Mutations in a minibinder against aconitate hydratase

The target is aconitate hydratase from Bacillales.

Target sequence: MIALKDRQLVYEFLILDVAIRSLQHDIEHIQKLKFSSLYEQHLGAILNHLQRDITWRKKQLAGSKIRLIKWVKVNGNFSNAILATAGEDVSIRFSTHALKQNSQILIEKRMVPIE

Starting binder sequence: NEEEDDEDDEDILELIIQIGFGQPKKIRKRLREIGEKIEEKKKVSEEAEEALREVYKSLPEEARDRLRFQIEVLPRRLRKIFQ

In silico complex, binder last:
Amino acid sequence: MIALKDRQLVYEFLILDVAIRSLQHDIEHIQKLKFSSLYEQHLGAILNHLQRDITWRKKQLAGSKIRLIKWVKVNGNFSNAILATAGEDVSIRFSTHALKQNSQILIEKRMVPIE
Amino acid sequence: NEEEDDEDDEDILELIIQIGFGQPKKIRKRLREIGEKIEEKKKVSEEAEEALREVYKSLPEEARDRLRFQIEVLPRRLRKIFQ
């Protein structure tokens, strides 16, 4: 069982992990566009910011002996995060929709308005 | 069997974290207080239920819409908190 304070760090870490993966995929997609260089640089700056955020949380969680082992897709509606702990491994189930929405919100909060 | 009771506090603790995501510090502090009480007592009391319902109803519509999927997957007895 993961303590309440660590649960918050775990959730923040997991949302960042999903956001980073999504943003990397988006960057790869837009690299094919003719007018992509300014937008790509903007997304890259956001990606760098998220990577610093996740690194800090990863370090804090390592202090509690918690790390992400893997994501397991259960079906179209759910994914499980499998975490190593000081004790037994822990499986936490999340709505896929909620993960996508929260990761998108995290990215959007860091976007600078372009006009 | 106490499996359902143990998992009730676990399910609610996870939802508390999700409710607080992206919310102002005042809301996150309130949710932390509720979660700490649940964690201490190892159960979801009626007082905690009312506090959670109050926080949920205070959220912007967009935040409540985001949570409905996570609420829908809760056991029926826990879903009633948010009716």

Each mutation's effect is inferred from a predicted complex, so structures and outcomes alike are computed, not measured.

Problem: The starting binder is the incumbent, the best design so far. Its E14, in helix 1, forms a salt bridge with target R7 and touches I92, while its Q70, in helix 4, hydrogen-bonds to the target's S95 backbone. What do E14R and Q70R do together?

Solution: Predicted binding is weaker, and the variant cannot be placed reliably. Arginine may repel target R7 or fit poorly beside S95, but the effects cannot be separated.

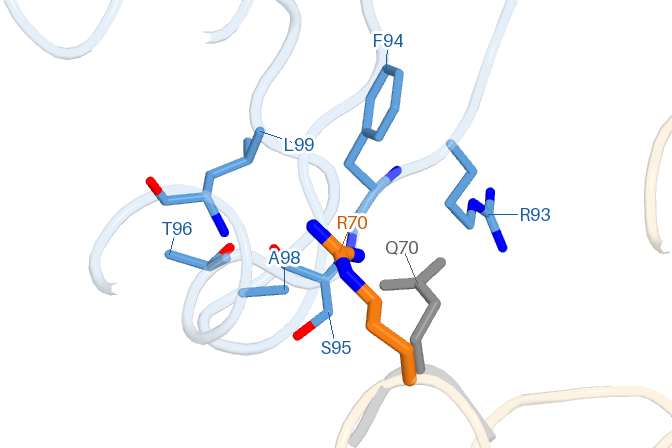
Q70R laid onto the incumbent's pose, with the old side chain gray, the new one orange and target residues, including R93, F94 and S95, blue. In every panel, a dashed line is a polar contact in that particular model; the discussion ignores those that don't recur across predictions.

Problem: Binder Q18, in helix 1, rests against target Y11, and binder R32, in helix 2, grazes target L4 and Q8. How does Q18F with R32Y fare?

Solution: This variant ranks lower, with an uncertain position on the target. Either new ring could be hard to accommodate.

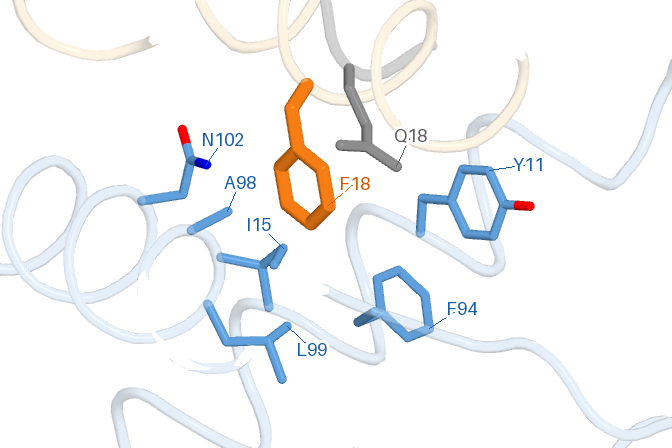
Q18F with target Y11, I15, F94 and N102.

Problem: The binder's loop residue F21 lies against target Y11, I15 and N102. Its E39, in helix 2, touches target L4 and hydrogen-bonds to that residue's backbone. What follows from F21Y and E39L?

Solution: Predicted binding is essentially unchanged, so the incumbent stays. Y21 keeps the ring's contacts and adds target E12, and binder V73 now meets target R93. L39 still touches target L4 but cannot make the hydrogen bond. Gains and losses may cancel.

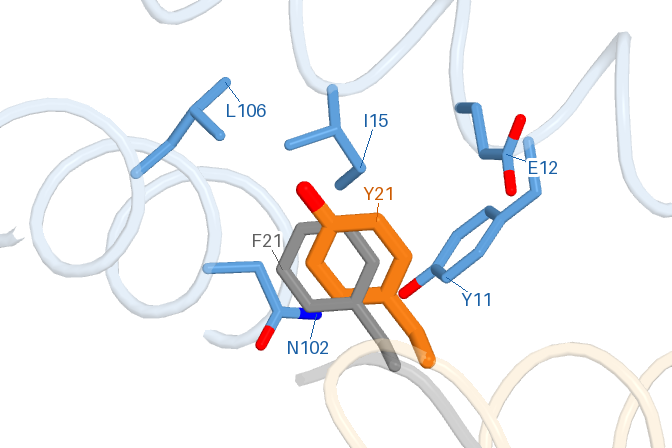
F21Y with target Y11, E12, I15 and N102.

Problem: Binder R32 makes only glancing contact with target L4 and Q8. What happens when R32E reverses its charge?

Solution: Predicted binding is reduced, and no dependable arrangement emerges. Such light contacts do not explain the result, though arginine might help stabilize this acid-rich binder.

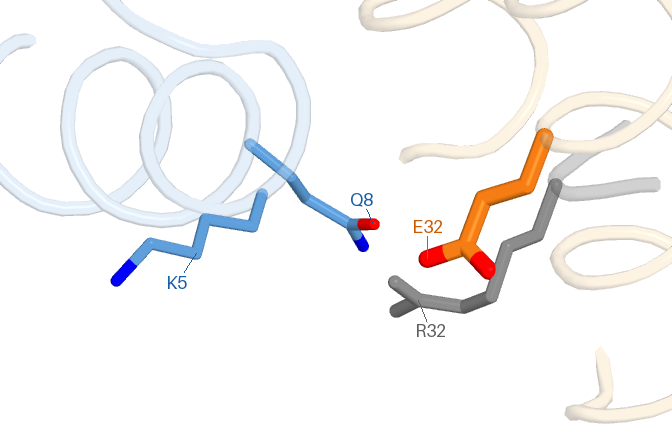
R32E with target K5 and Q8.

Problem: R32K keeps the positive charge near target L4 and Q8, while Q70M replaces the amide bonded to target S95. How does the pair rank?

Solution: It falls below the incumbent, and its contacts are uncertain. Methionine cannot reproduce glutamine's hydrogen bond, a plausible cost, although the lysine may also contribute.

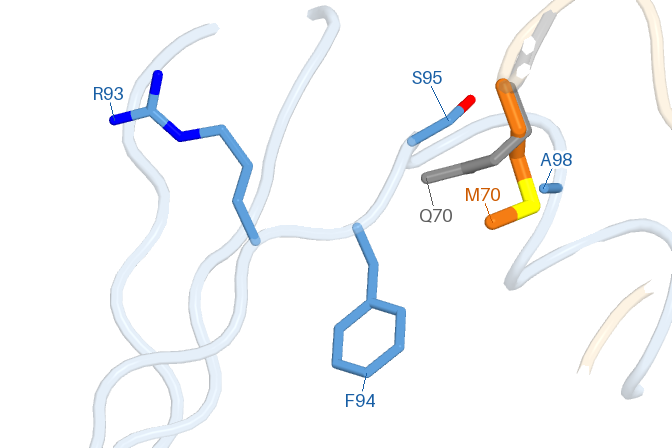
Q70M laid onto the incumbent's pose, with target R93, F94 and S95.

Problem: Binder I17, in helix 1, nestles among target R7, Q8 and Y11. What is the effect of I17F?

Solution: The mutation weakens predicted binding and leaves the docking unresolved. Both residues are hydrophobic, so shape probably matters against this target helix.

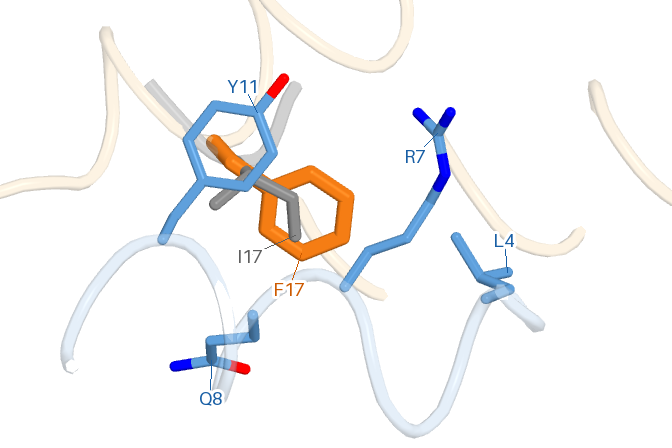
I17F with target L4, R7, Q8 and Y11.

Problem: E14N puts a shorter, neutral amide in place of the glutamate that pairs with target R7 and touches I92. How does predicted binding respond?

Solution: Predicted binding is stronger, and E14N is carried forward in a new incumbent. N14 hydrogen-bonds to target R7 in place of the salt bridge. A compact polar group may fit better and cost less to shield from water, especially as binder E10 already offers that arginine a countercharge.

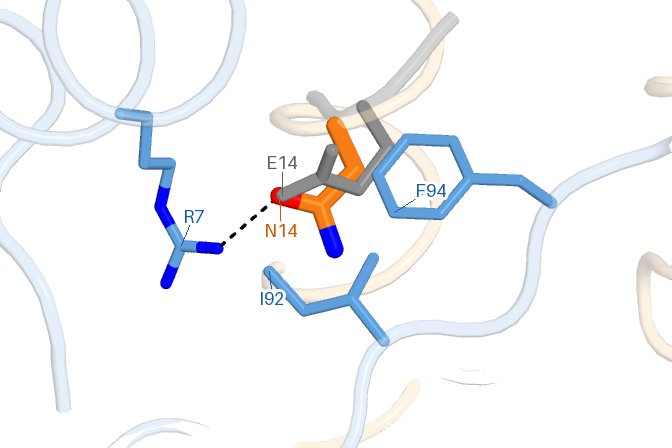
E14N with target R7, I92 and F94.

Problem: Binder L13, in helix 1, leans on target R7. Where does L13F rank?

Solution: It ranks far lower, with no trustworthy placement. The space beside target R7 may suit leucine but not a larger, rigid ring.

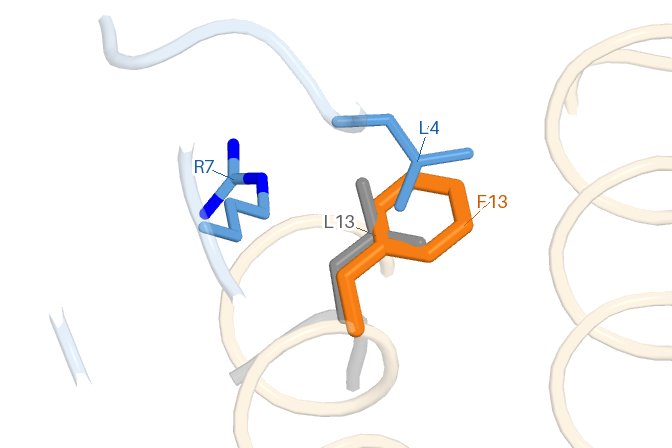
L13F with target L4 and R7.

Problem: Binder E10, in helix 1, touches target M1 and forms a salt bridge with R7. Binder R66, in helix 4, lies along target Q101 and I105. What do the charge reversals E10R and R66E bring?

Solution: Predicted binding is much weaker, and the complex is poorly defined. Repulsion between binder R10 and target R7 is plausible, but neither mutation is tested alone.

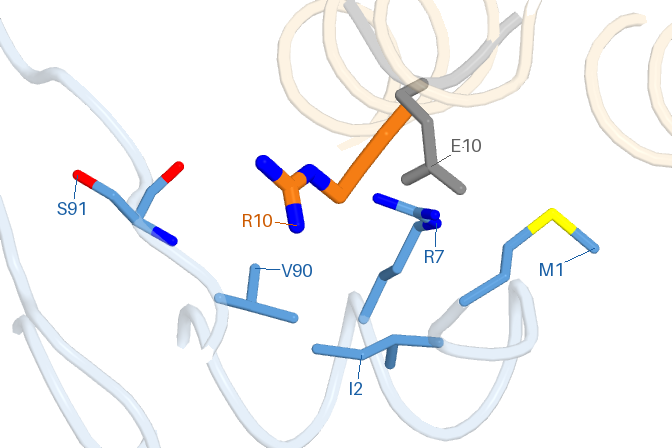
E10R laid onto the incumbent's pose, with target M1, I2 and R7.

Problem: L13Y changes the leucine beside target R7, and R66L changes the arginine beside target Q101 and I105. How does this variant compare?

Solution: It drops far below the incumbent and yields no reliable contacts. An aromatic residue at binder position 13 may be the trouble, as with L13F, though losing the long, polar R66 could also matter.

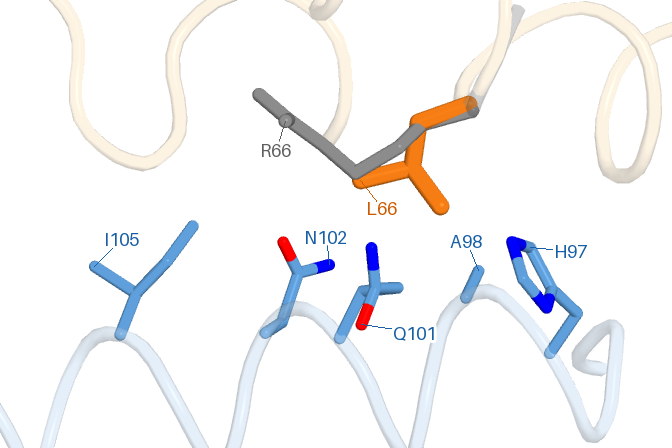
R66L with target Q101, N102 and I105.

Problem: In the incumbent, Q18 touches the aromatic target residues Y11 and F94. What does the hydrophobic replacement Q18L do?

Solution: Predicted binding is greatly reduced, and the binder's position is unclear. Together with the variant containing Q18F, this suggests that glutamine's polar tip or unbranched shape matters even among aromatic neighbours.

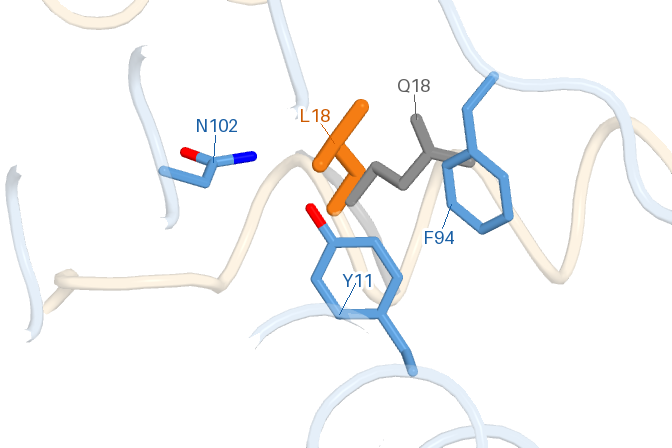
Q18L with target Y11, F94 and N102.

Problem: In binder helix 4, Q70 touches target F94 and bonds to the S95 backbone, while V73 meets target F78 and R93. What comes of Q70M with V73L?

Solution: The variant ranks lower and lacks a convincing docked arrangement. Loss of the amide could again be responsible, as could leucine's extra bulk.

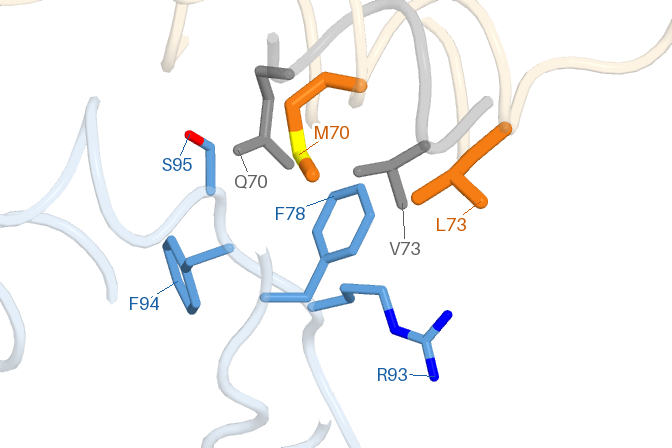
Q70M and V73L with target F78, R93, F94 and S95.

Problem: The incumbent's I17 contacts target L4, R7, Q8 and Y11. How does the smaller, more polar side chain of I17T fare?

Solution: Predicted binding is far weaker, and the new contacts cannot be assigned. Since phenylalanine also ranks lower, the site seems to need isoleucine's combination of size, shape and nonpolar surface.

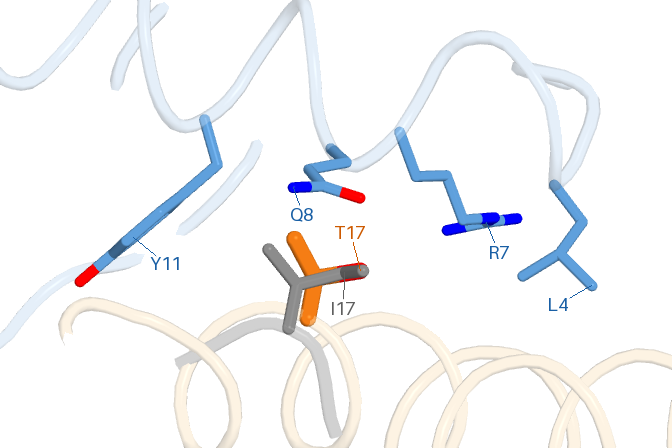
I17T with target L4, R7, Q8 and Y11.

Problem: Binder K42 sits in a loop and has no consistent contact with the target. Does K42F change the ranking?

Solution: The variant ranks higher and becomes the incumbent. F42 has no lasting target contact either, while elsewhere binder R66 regains a hydrogen bond to target N102 seen in the starting design. Any benefit appears indirect, as contacts at position 42 do not explain it.

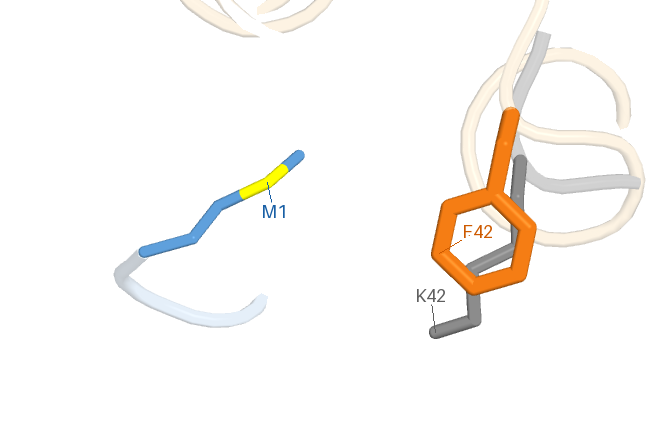
K42F with target M1.

Problem: F42K restores lysine at that unengaged loop position, and V73S replaces the valine lying against target F78 and R93. What is the result?

Solution: Predicted binding is improved, and the new incumbent differs from the start only by E14N and V73S. S73 touches target F78, while K42 stays unengaged. This variant outranks one that already surpasses E14N alone, which points to the serine. A small, polar side chain may suit this spot better.

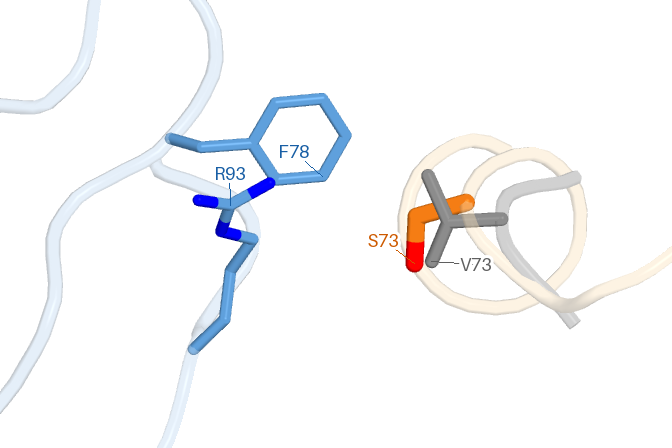
V73S with target F78 and R93.

Problem: Binder F69, in helix 4, rests on target H97. What happens with F69D?

Solution: Predicted binding is about the same, and the incumbent keeps F69. Aspartate only brushes target F78, S95 and H97, so the ring's contact appears dispensable.

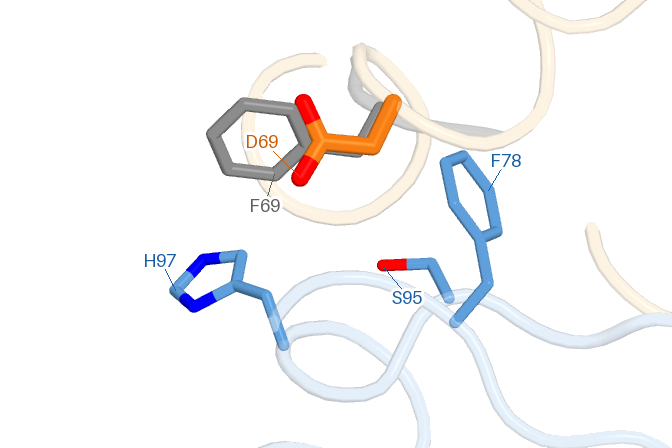
F69D with target F78, S95 and H97.

Problem: F69P replaces the same ring beside target H97 with proline. Where does it rank?

Solution: This mutation ranks lower. P69 just skims target F78 and S95. Because aspartate is tolerated, the likelier cause is proline's disturbance of helix 4: its backbone nitrogen cannot donate a hydrogen bond.

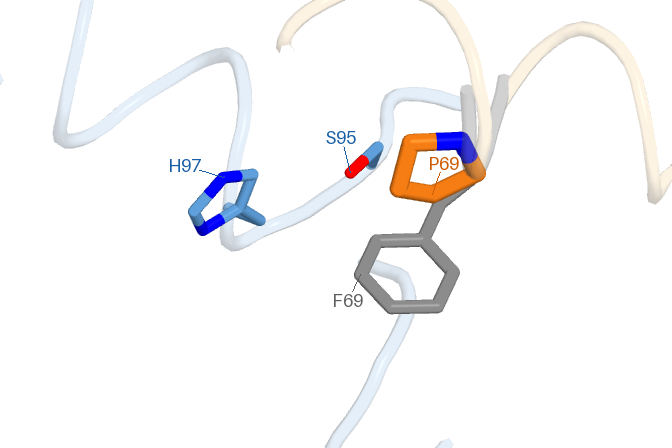
F69P with target S95 and H97.

Problem: Binder Q70 now hydrogen-bonds to the backbone of target R93 and S95 and lies against F94 and S95. What does Q70F do?

Solution: Predicted binding is sharply reduced. F70 makes only faint contact with target F78, R93 and S95, and binder F69 picks up target N77. Phenylalanine cannot supply the amide's bonds to this target strand, which probably explains the drop and agrees with the variants containing Q70R or Q70M.

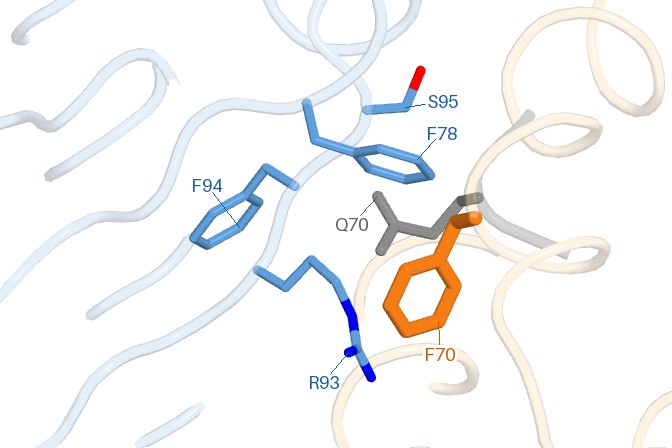
Q70F with target F78, R93, F94 and S95.

Problem: In binder helix 1, D9 hardly reaches target M1, and D11 has no regular target partner. How do D9A and D11E fare together?

Solution: Predicted binding is stronger, and both mutations are kept. A9 makes no persistent contact, but E11 forms a salt bridge with target R93. Binder S73 also touches and hydrogen-bonds to that arginine, while binder F21 loses contact with target L106. Glutamate's longer reach may help, as may alanine's preference for helices, so neither earns sole credit.

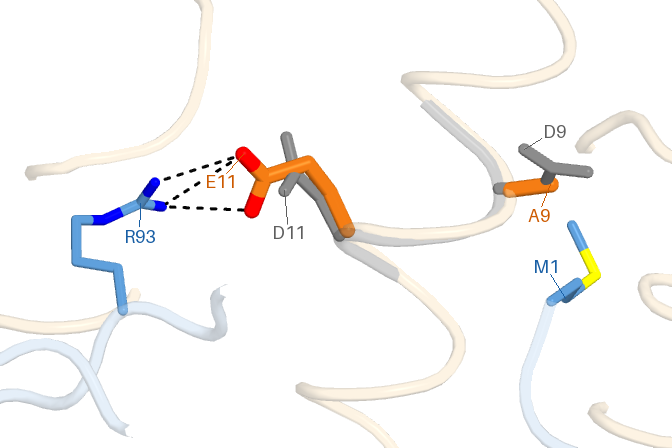
D11E and D9A with target M1 and R93.

The best design overall carries D9A, D11E, E14N and V73S. It ranks far higher than the start, and its interface is predicted with confidence.

Final binder sequence: NEEEDDEDAEEILNLIIQIGFGQPKKIRKRLREIGEKIEEKKKVSEEAEEALREVYKSLPEEARDRLRFQIESLPRRLRKIFQ

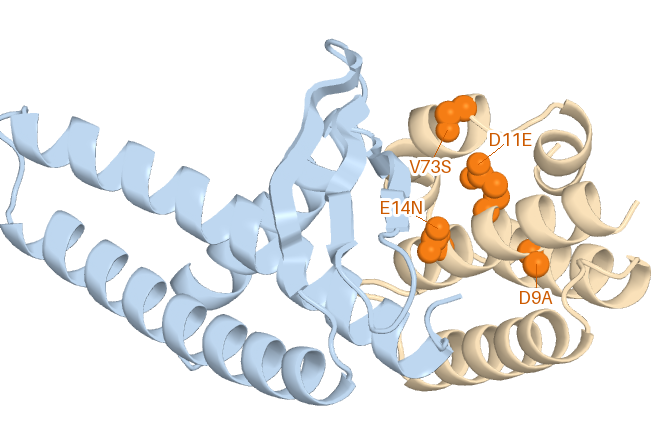
The final complex, with the target pale blue, the binder pale orange and the side chains that differ from the start as orange spheres.

Against the target helix bearing R7 and Y11, the predictions favor closely fitting aliphatic side chains at binder L13 and I17, and glutamine at position 18. Target R7 is best served by an acid at binder position 10 and a short, neutral amide at 14. An aromatic ring at binder position 21 covers target Y11, I15 and N102, and binder E39 bonds to the target's L4 backbone.

Along the target strand from R93 to S95, the predictions favor polar partners: binder Q70 for backbone hydrogen bonds, a small hydroxyl group at 73 and probably glutamate at 11 to reach target R93. Binder R66 adds a long, polar side chain against target Q101, N102 and I105, whereas position 69 can do without its ring.

In the binder, the predictions argue against aromatic residues at 13, 17 and 70, threonine at 17, leucine at 18, glutamate at 32 and proline at 69. Reversing the charges at 10 and 66 is also disfavored, at least in combination.